# Redesigning a nanobody against a Lawsonella stress response protein

The target is an Asp23/Gls24 family envelope stress response protein from Lawsonella, or possibly one domain of it. The site spans a helix, neighbouring strands and loops, mixing hydrophobic and charged side chains.

Target sequence: MTTVPFTLTDDLAAQLAAAVSQVPGVDHLDGGRFGETSTYTPTGIVKGISYDADTRRIRVAIAVRWPHNLIKVAQAVRRALYRGVPVPIDVYINDLVVPAAESHT

Starting nanobody: QVKLQESGGGLVQPGGSLRLSCASSVPVSSFSVVGWYRQAPGKQRELVAGISSRGNTAYADSVKGRFTISRDDAKNTVFLQMNSLTTEDTAVYYCNAIENVRGILQDYWGQGTQVTVSS

Backbone model:
């Protein structure tokens, strides 16, 4: 059991993405301009989540909603995920977004 | 080592304008977000304006329409143009830059520049 290398399965990637989307201040998961932070699965693409097998780290990339504190949002994302995986999680901030509802008001 | 240096602050009358500069020792294109913060005496530091590496900008409601954040990659500098200043804009203004470094978000702060709006 403990000798099996970690694999980021389709289901786990989707579960992590859902958990990230629930963190206050996360506007969306962001796969990068070229999809460089995405998990490609037989059923589709999970944007903003990837696993680097060479470093054994999960990368999570987000756009942060204004006016949330960017560092605090990133820390909250890490806290939301770290118990769910046996590898370190790196959080990247790719963009800053004004939500449409705030733009209308 | 990344160093940010603010300049352009000073004393100005209400209704006046100032342009703040944040010069970076590294390319500003390497930062994911650069922001201007301000802190008036006895108050919490507040985010005033931000610009992302993609060029998206955001502003606090109190400055929207009066302040403009911009980035000049050739000069490694981020600017804050401040127009129609009021006494409520009196504060120390700080530049903050965020860089993604292998999942450890690094933020860097300048020393601050004083803006005083007084008649």
């Amino acid at each position: 059991m403990t000798t099996v290398p970690f694999t980021l399965t389709d289901d786990l990637a989707a579960q992590l993405a859902a958990a990230v989307s629930q963190v206050p201040g996360v506007d969306h998961l962001d796969g990068g301009r070229f999809g460089e932070t995405s998990t490609y699965t037989p059923t589709g693409i999970v944007k903003g989540i990837s696993y680097d097998a060479d470093t054994r780290r999960i990368r999570v990339a987000i756009a942060v909603r204004w006016p949330h504190n960017l560092i605090k949002v990133a820390q909250a994302v890490r806290r939301a995920l770290y118990r769910g995986v046996p590898v370190p999680i790196d959080v990247y901030i790719n963009d800053l977004v004004v939500p449409a509802a705030e733009s209308h008001t | 080592q990344v160093k940010l240096q603010e300049s352009g602050g000073g004393l100005v009358q209400p209704g006046g304008s100032l342009r703040l500069s944040c010069a970076s020792s590294v390319p500003v294109s390497s930062f994911s977000v650069v922001g201007w913060y301000r802190q008036a005496p006895g108050k919490q530091r507040e985010l005033v304006a931000g610009i992302s590496s993609r060029g998206n900008t955001a502003y606090a409601d109190s400055v929207k329409g009066r302040f403009t954040i911009s980035r000049d990659d050739a000069k490694n500098t981020v600017f804050l143009q401040m127009n129609s200043l009021t006494t409520e804009d009196t504060a120390v203004y700080y530049c903050n830059a965020i860089e993604n470094v292998r999942g450890i978000l690094q933020d860097y702060w300048g020393q601050g520049t004083q803006v005083t709006v007084s008649s």

Every structure and outcome here was computed, and nothing was measured in a laboratory. Numbering runs sequentially along each chain and follows no antibody scheme.

In the starting model, the nanobody's CDR2 gathered around the target's D95, while CDR3 lay along the target's Y92, I93 and I71. Each variant was made from, and compared with, the best design so far, called the template.

1. Y59L/N100V/G103E scored below the starting design and gave no reliable model of the complex. In CDR3, N100 had hydrogen-bonded to the backbone of the target's I93, and the G103 backbone to the target's Y92. Valine cannot make that side-chain bond, and glutamate may crowd a spot suited to glycine. Y59 in CDR2 had only grazed the target's W66.

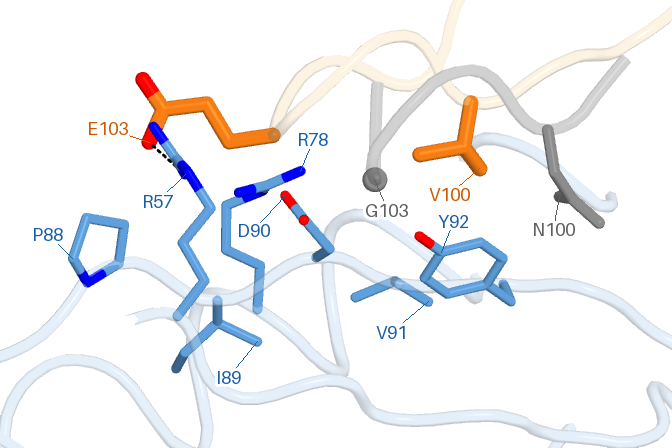
G103E and N100V near the target's D90, V91 and Y92, with old side chains gray, new ones orange and target residues blue. Here and below, any dashes link polar atoms that lie close in one sampled model; some don't hold up in repeat predictions, and the text doesn't count them.

2. The predicted effect of T57V/A58G/R102D was positive, making this the template. In CDR3, R102 had scarcely reached the target, whereas D102 formed a salt bridge with the target's R59. Swapping a like charge for an opposite one plausibly helped, though no replacement was tested alone. In CDR2, position 57 still brushed the target's V98, and G58 gave up alanine's packing on the target's W66.

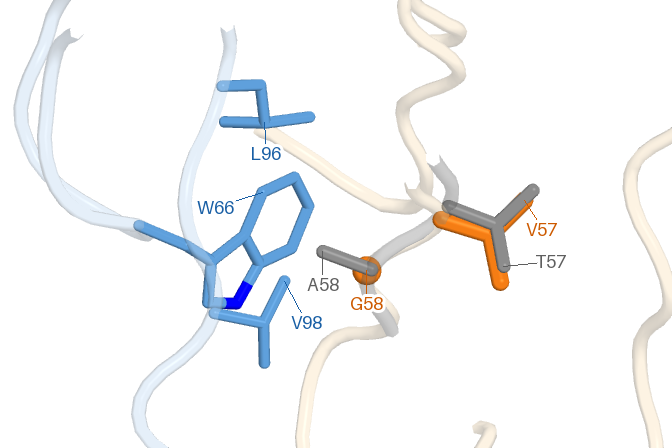
A58G and T57V beside the target's W66, L96 and V98.

3. G50Q/Q106K scored above the template and replaced it. G50 in CDR2 had made only glancing contact with the target's W66 and L96, but the longer glutamine packed against W66, perhaps filling empty space. Position 106 in CDR3 had no lasting target contact before or after, making Q50 the likelier contributor, although some contacts elsewhere also shifted.

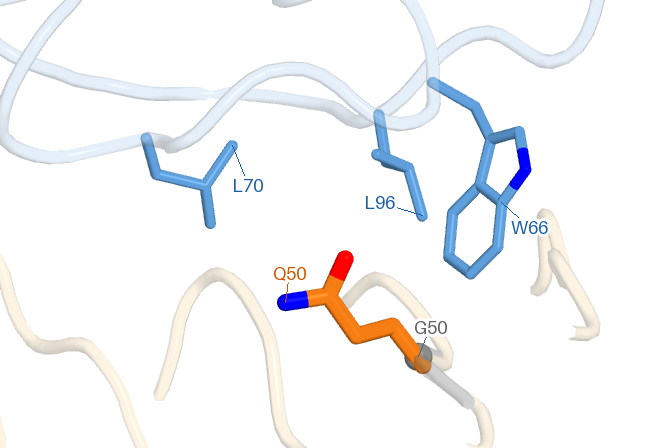
G50Q with the target's W66, L70 and L96.

4. N56V was predicted to be advantageous and was carried forward. This CDR2 asparagine had hydrogen-bonded to the target's D95 and the backbone of L96. Valine traded those bonds for packing on L96, suggesting that nonpolar contact was worth more here. The salt bridge between the nanobody's D102 and the target's R59 also reappeared.

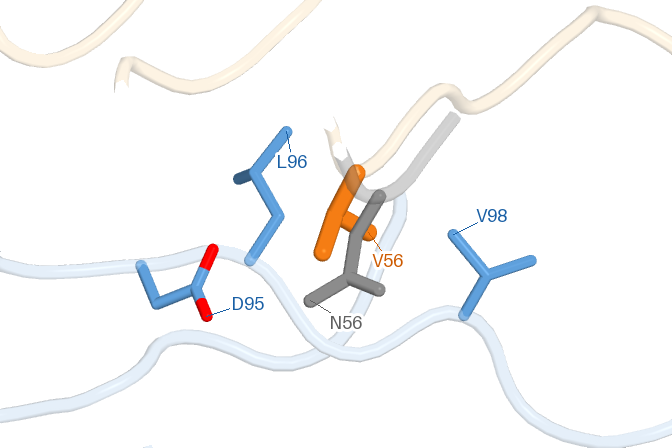
N56V next to the target's D95, L96 and V98.

5. R54T scored far below the template. R54 in CDR2 had formed salt bridges with the target's D30 and D95 and packed on R33, N94 and D95, despite sharing R33's charge. The short, neutral threonine contacted only D95, through packing and a hydrogen bond, and the nanobody's D102 lost its salt bridge too. Arginine's reach and charge seem important at this acidic spot.

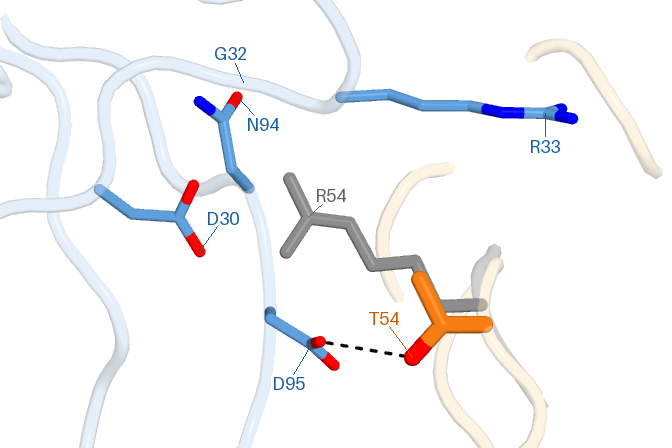
R54T among the target's D30, R33, N94 and D95.

6. S53H/I104E was predicted to be tolerated, scoring about level with the template, which was kept. Both original residues had been peripheral. H53 in CDR2 now packed on the target's N94, and E104 in CDR3 formed a salt bridge with the target's R78. The new contacts do not explain the lack of gain, though exposed salt bridges often contribute little.

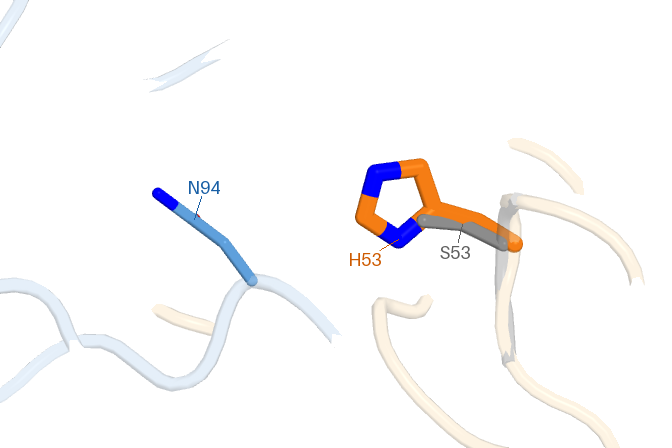
S53H beside the target's N94.

7. For R54K/N100S/D107S the predicted effect was strongly negative, and the complex could not be modelled with confidence. Lysine keeps R54's charge but lacks the broad guanidinium group that had engaged the target's D30 and D95. The serines shortened CDR3 side chains that had rested on the target's Y92 and I71, respectively. Any of these could have mattered.

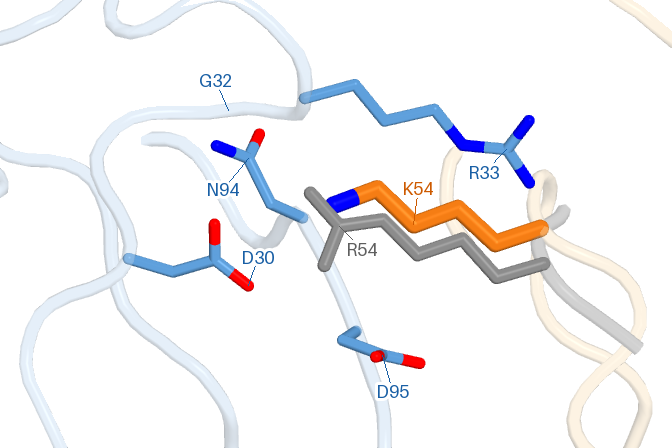
R54K near the target's D30, R33 and D95.

8. V33I/G58T was predicted to be highly damaging, leaving the nanobody's placement uncertain. V33 in CDR1 had packed on the target's L70 and L96, while G58 lay close to the target's W66 and V98. Both replacements add bulk, so crowding is a possible cause.

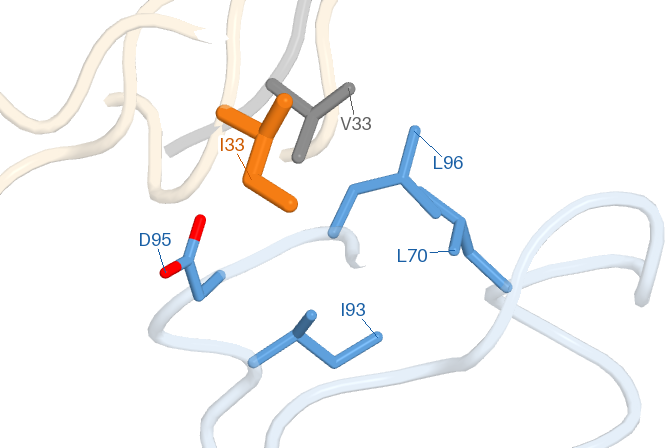
V33I with the target's L70, I93 and L96.

9. G58R/D102Y/G103P fell far below the template, with no dependable pose. Tyrosine removed the charge that had paired D102 with the target's R59. Proline lacks a backbone NH and restricts the loop, which may have disrupted the hydrogen bond between the G103 backbone and the target's D90. Arginine also put a large side chain at position 58, near the target's W66.

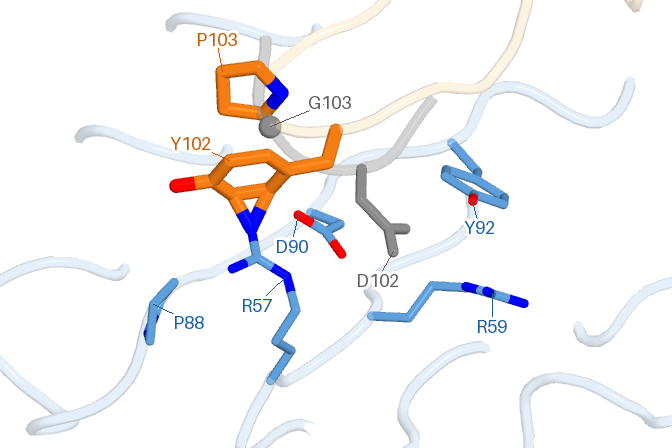
D102Y and G103P facing the target's R59, D90 and Y92.

10. S52Y/I104R had a large negative predicted effect and yielded no convincing complex. The small S52 in CDR2 had hydrogen-bonded to the target's D95 and packed on D95 and L96, where a tyrosine ring may not fit. R104 would also bring a positive charge toward the target's R78.

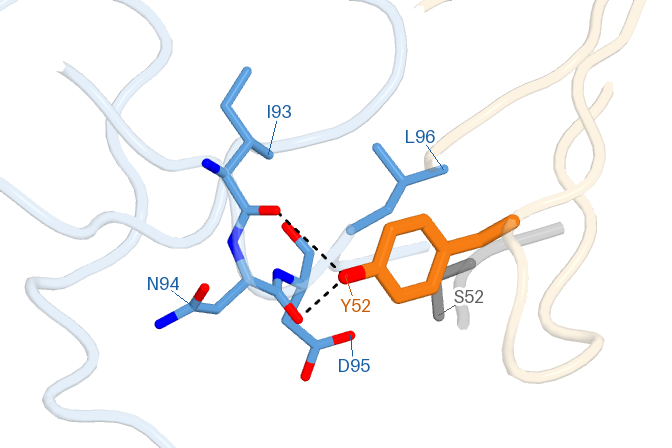
S52Y near the target's N94, D95 and L96.

11. S53F/L105Y scored far below the template, and its binding mode was unresolved. L105 in CDR3 had packed on the target's I71 and I93, a nonpolar patch that may not suit a larger, hydroxyl-bearing ring. Position 53 had accepted histidine in variant 6, which points tentatively toward L105Y without clearing the phenylalanine.

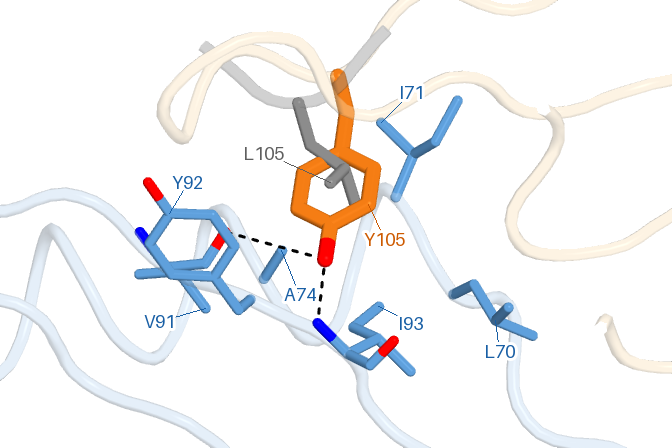
L105Y beside the target's I71, A74 and I93.

12. V33T/R54D was predicted to be severely damaging, and no trustworthy pose emerged. Aspartate put a negative charge where R54 had paired with the target's D30 and D95, so repulsion is likely. Threonine kept V33's shape but introduced a hydroxyl where valine had met the target's L70 and L96.

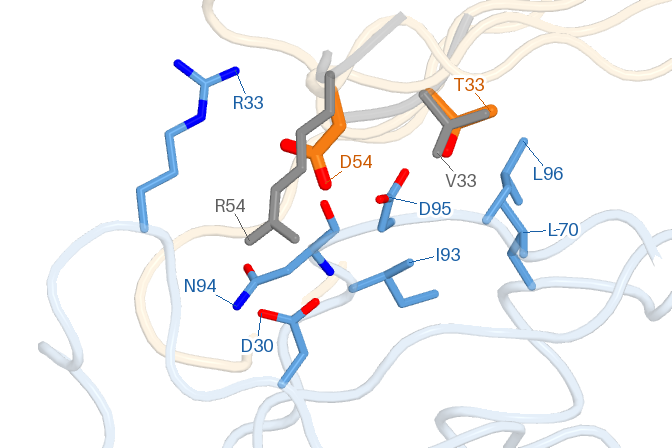
R54D and V33T laid onto the template's pose, with the target's D30, L70, D95 and L96.

13. With S53E/I98T, the predicted effect was sharply negative and the docking uncertain. I98 in CDR3 had packed on the target's I71, which a smaller, more polar threonine would probably cover less well. S53 had only skimmed the target's R33 and N94, so its contacts say little about the glutamate's role.

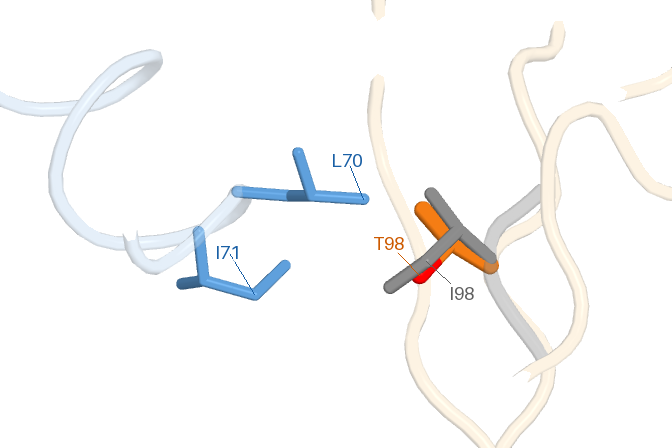
I98T laid onto the template's pose, near the target's L70 and I71.

14. S32K alone scored far below the template. S32 in CDR1 had hydrogen-bonded to the backbone of the target's I93, whereas lysine made only faint contact with I93 and N94. The nanobody's D102 also lost its salt bridge, and its S52 stopped packing on the target's D95. Lysine was probably too long to reproduce serine's close approach to the strand.

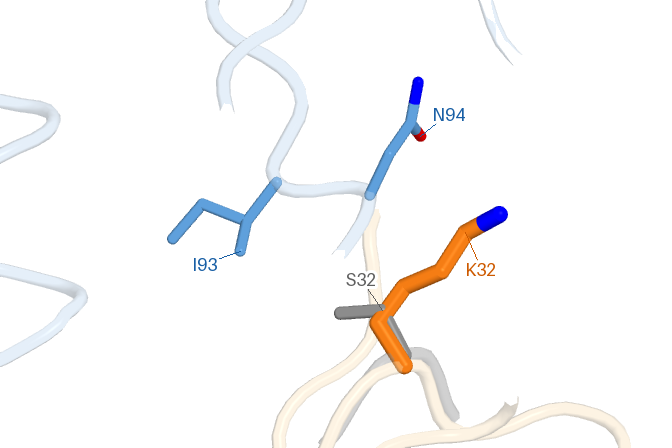
S32K beside the target's I93 and N94.

15. S53G/V56N was predicted to be very damaging. N56 recovered its hydrogen bonds to the target's D95 and L96 backbone, but the packing of the nanobody's V56 and V33 on L96 disappeared, as did its D102 salt bridge. This agrees with variant 4, although the flexible G53, which only brushed the target's R33, may have added to the drop.

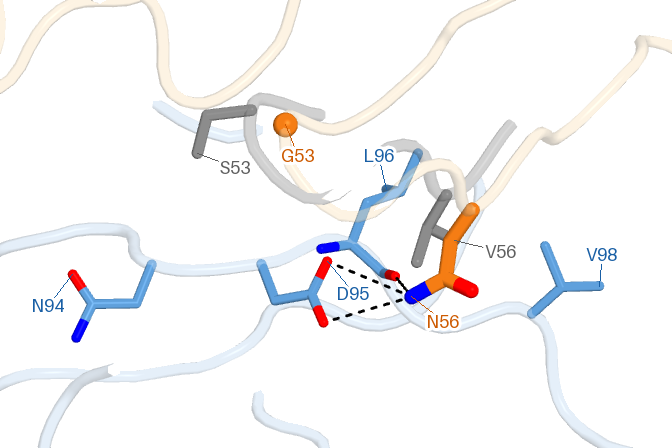
V56N and S53G near the target's N94, D95 and L96.

16. S52L/V57L/Y59K scored far below the template and could not be placed reliably on the target. Leucine removed the S52 hydroxyl that had bonded to the target's D95 and, like tyrosine earlier, added bulk there. V57 and Y59 had been marginal contacts, so position 52 is the leading suspect, though an unproven one.

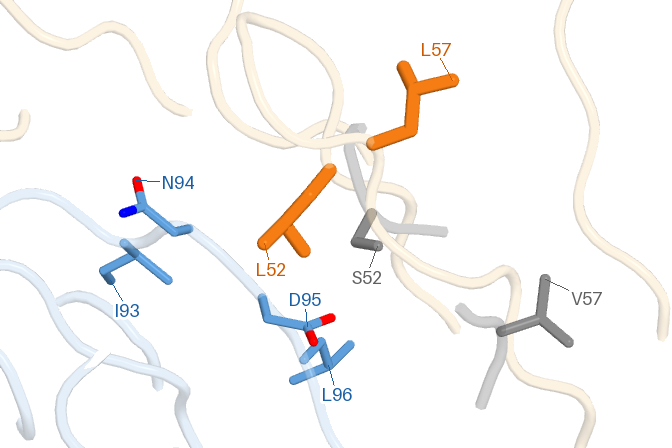
S52L and V57L with the target's N94, D95 and L96.

The best design was variant 4, carrying G50Q/N56V/T57V/A58G/R102D/Q106K. It scored far above the start, with a confidently predicted interface.

Final nanobody: QVKLQESGGGLVQPGGSLRLSCASSVPVSSFSVVGWYRQAPGKQRELVAQISSRGVVGYADSVKGRFTISRDDAKNTVFLQMNSLTTEDTAVYYCNAIENVDGILKDYWGQGTQVTVSS

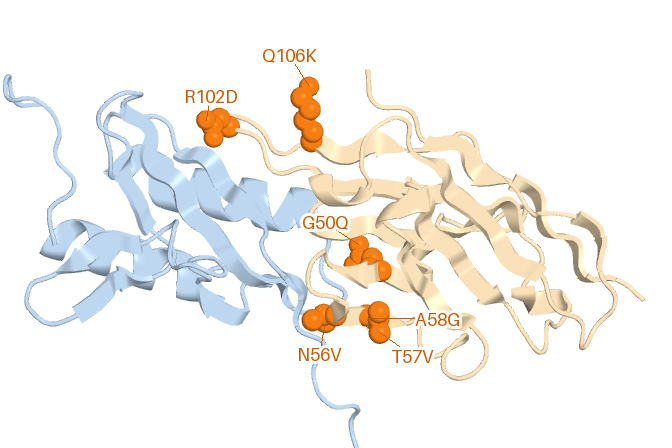
The final complex, with the target pale blue, the nanobody pale orange and side chains that differ from the start as orange spheres.

For this target, the predictions favor close nonpolar packing anchored by well-placed polar groups. Single replacements gave the firmest evidence: a nanobody arginine at 54 to reach the target's D30 and D95, valine at 56 against the target's L96, and a small serine at 32 to bond with the backbone of the target's I93.

Combined replacements and modelled contacts support the rest. The nanobody's V33, I98 and L105 supply aliphatic cover for the target's L70, I71, I93 and L96, while its L47 and Q50 pack on the target's W66. The nanobody's S52, N100 and G103 backbone provide close hydrogen bonds, and its acidic D102 complements the target's R59.

The predictions argue against losing R54 or putting lysine at 32 and, less firmly, against bulk at nanobody positions 52, 58 and 103 or polar groups at 33, 56, 98 and 105. Added contacts at the edge, through positions 53 and 104, brought no predicted benefit.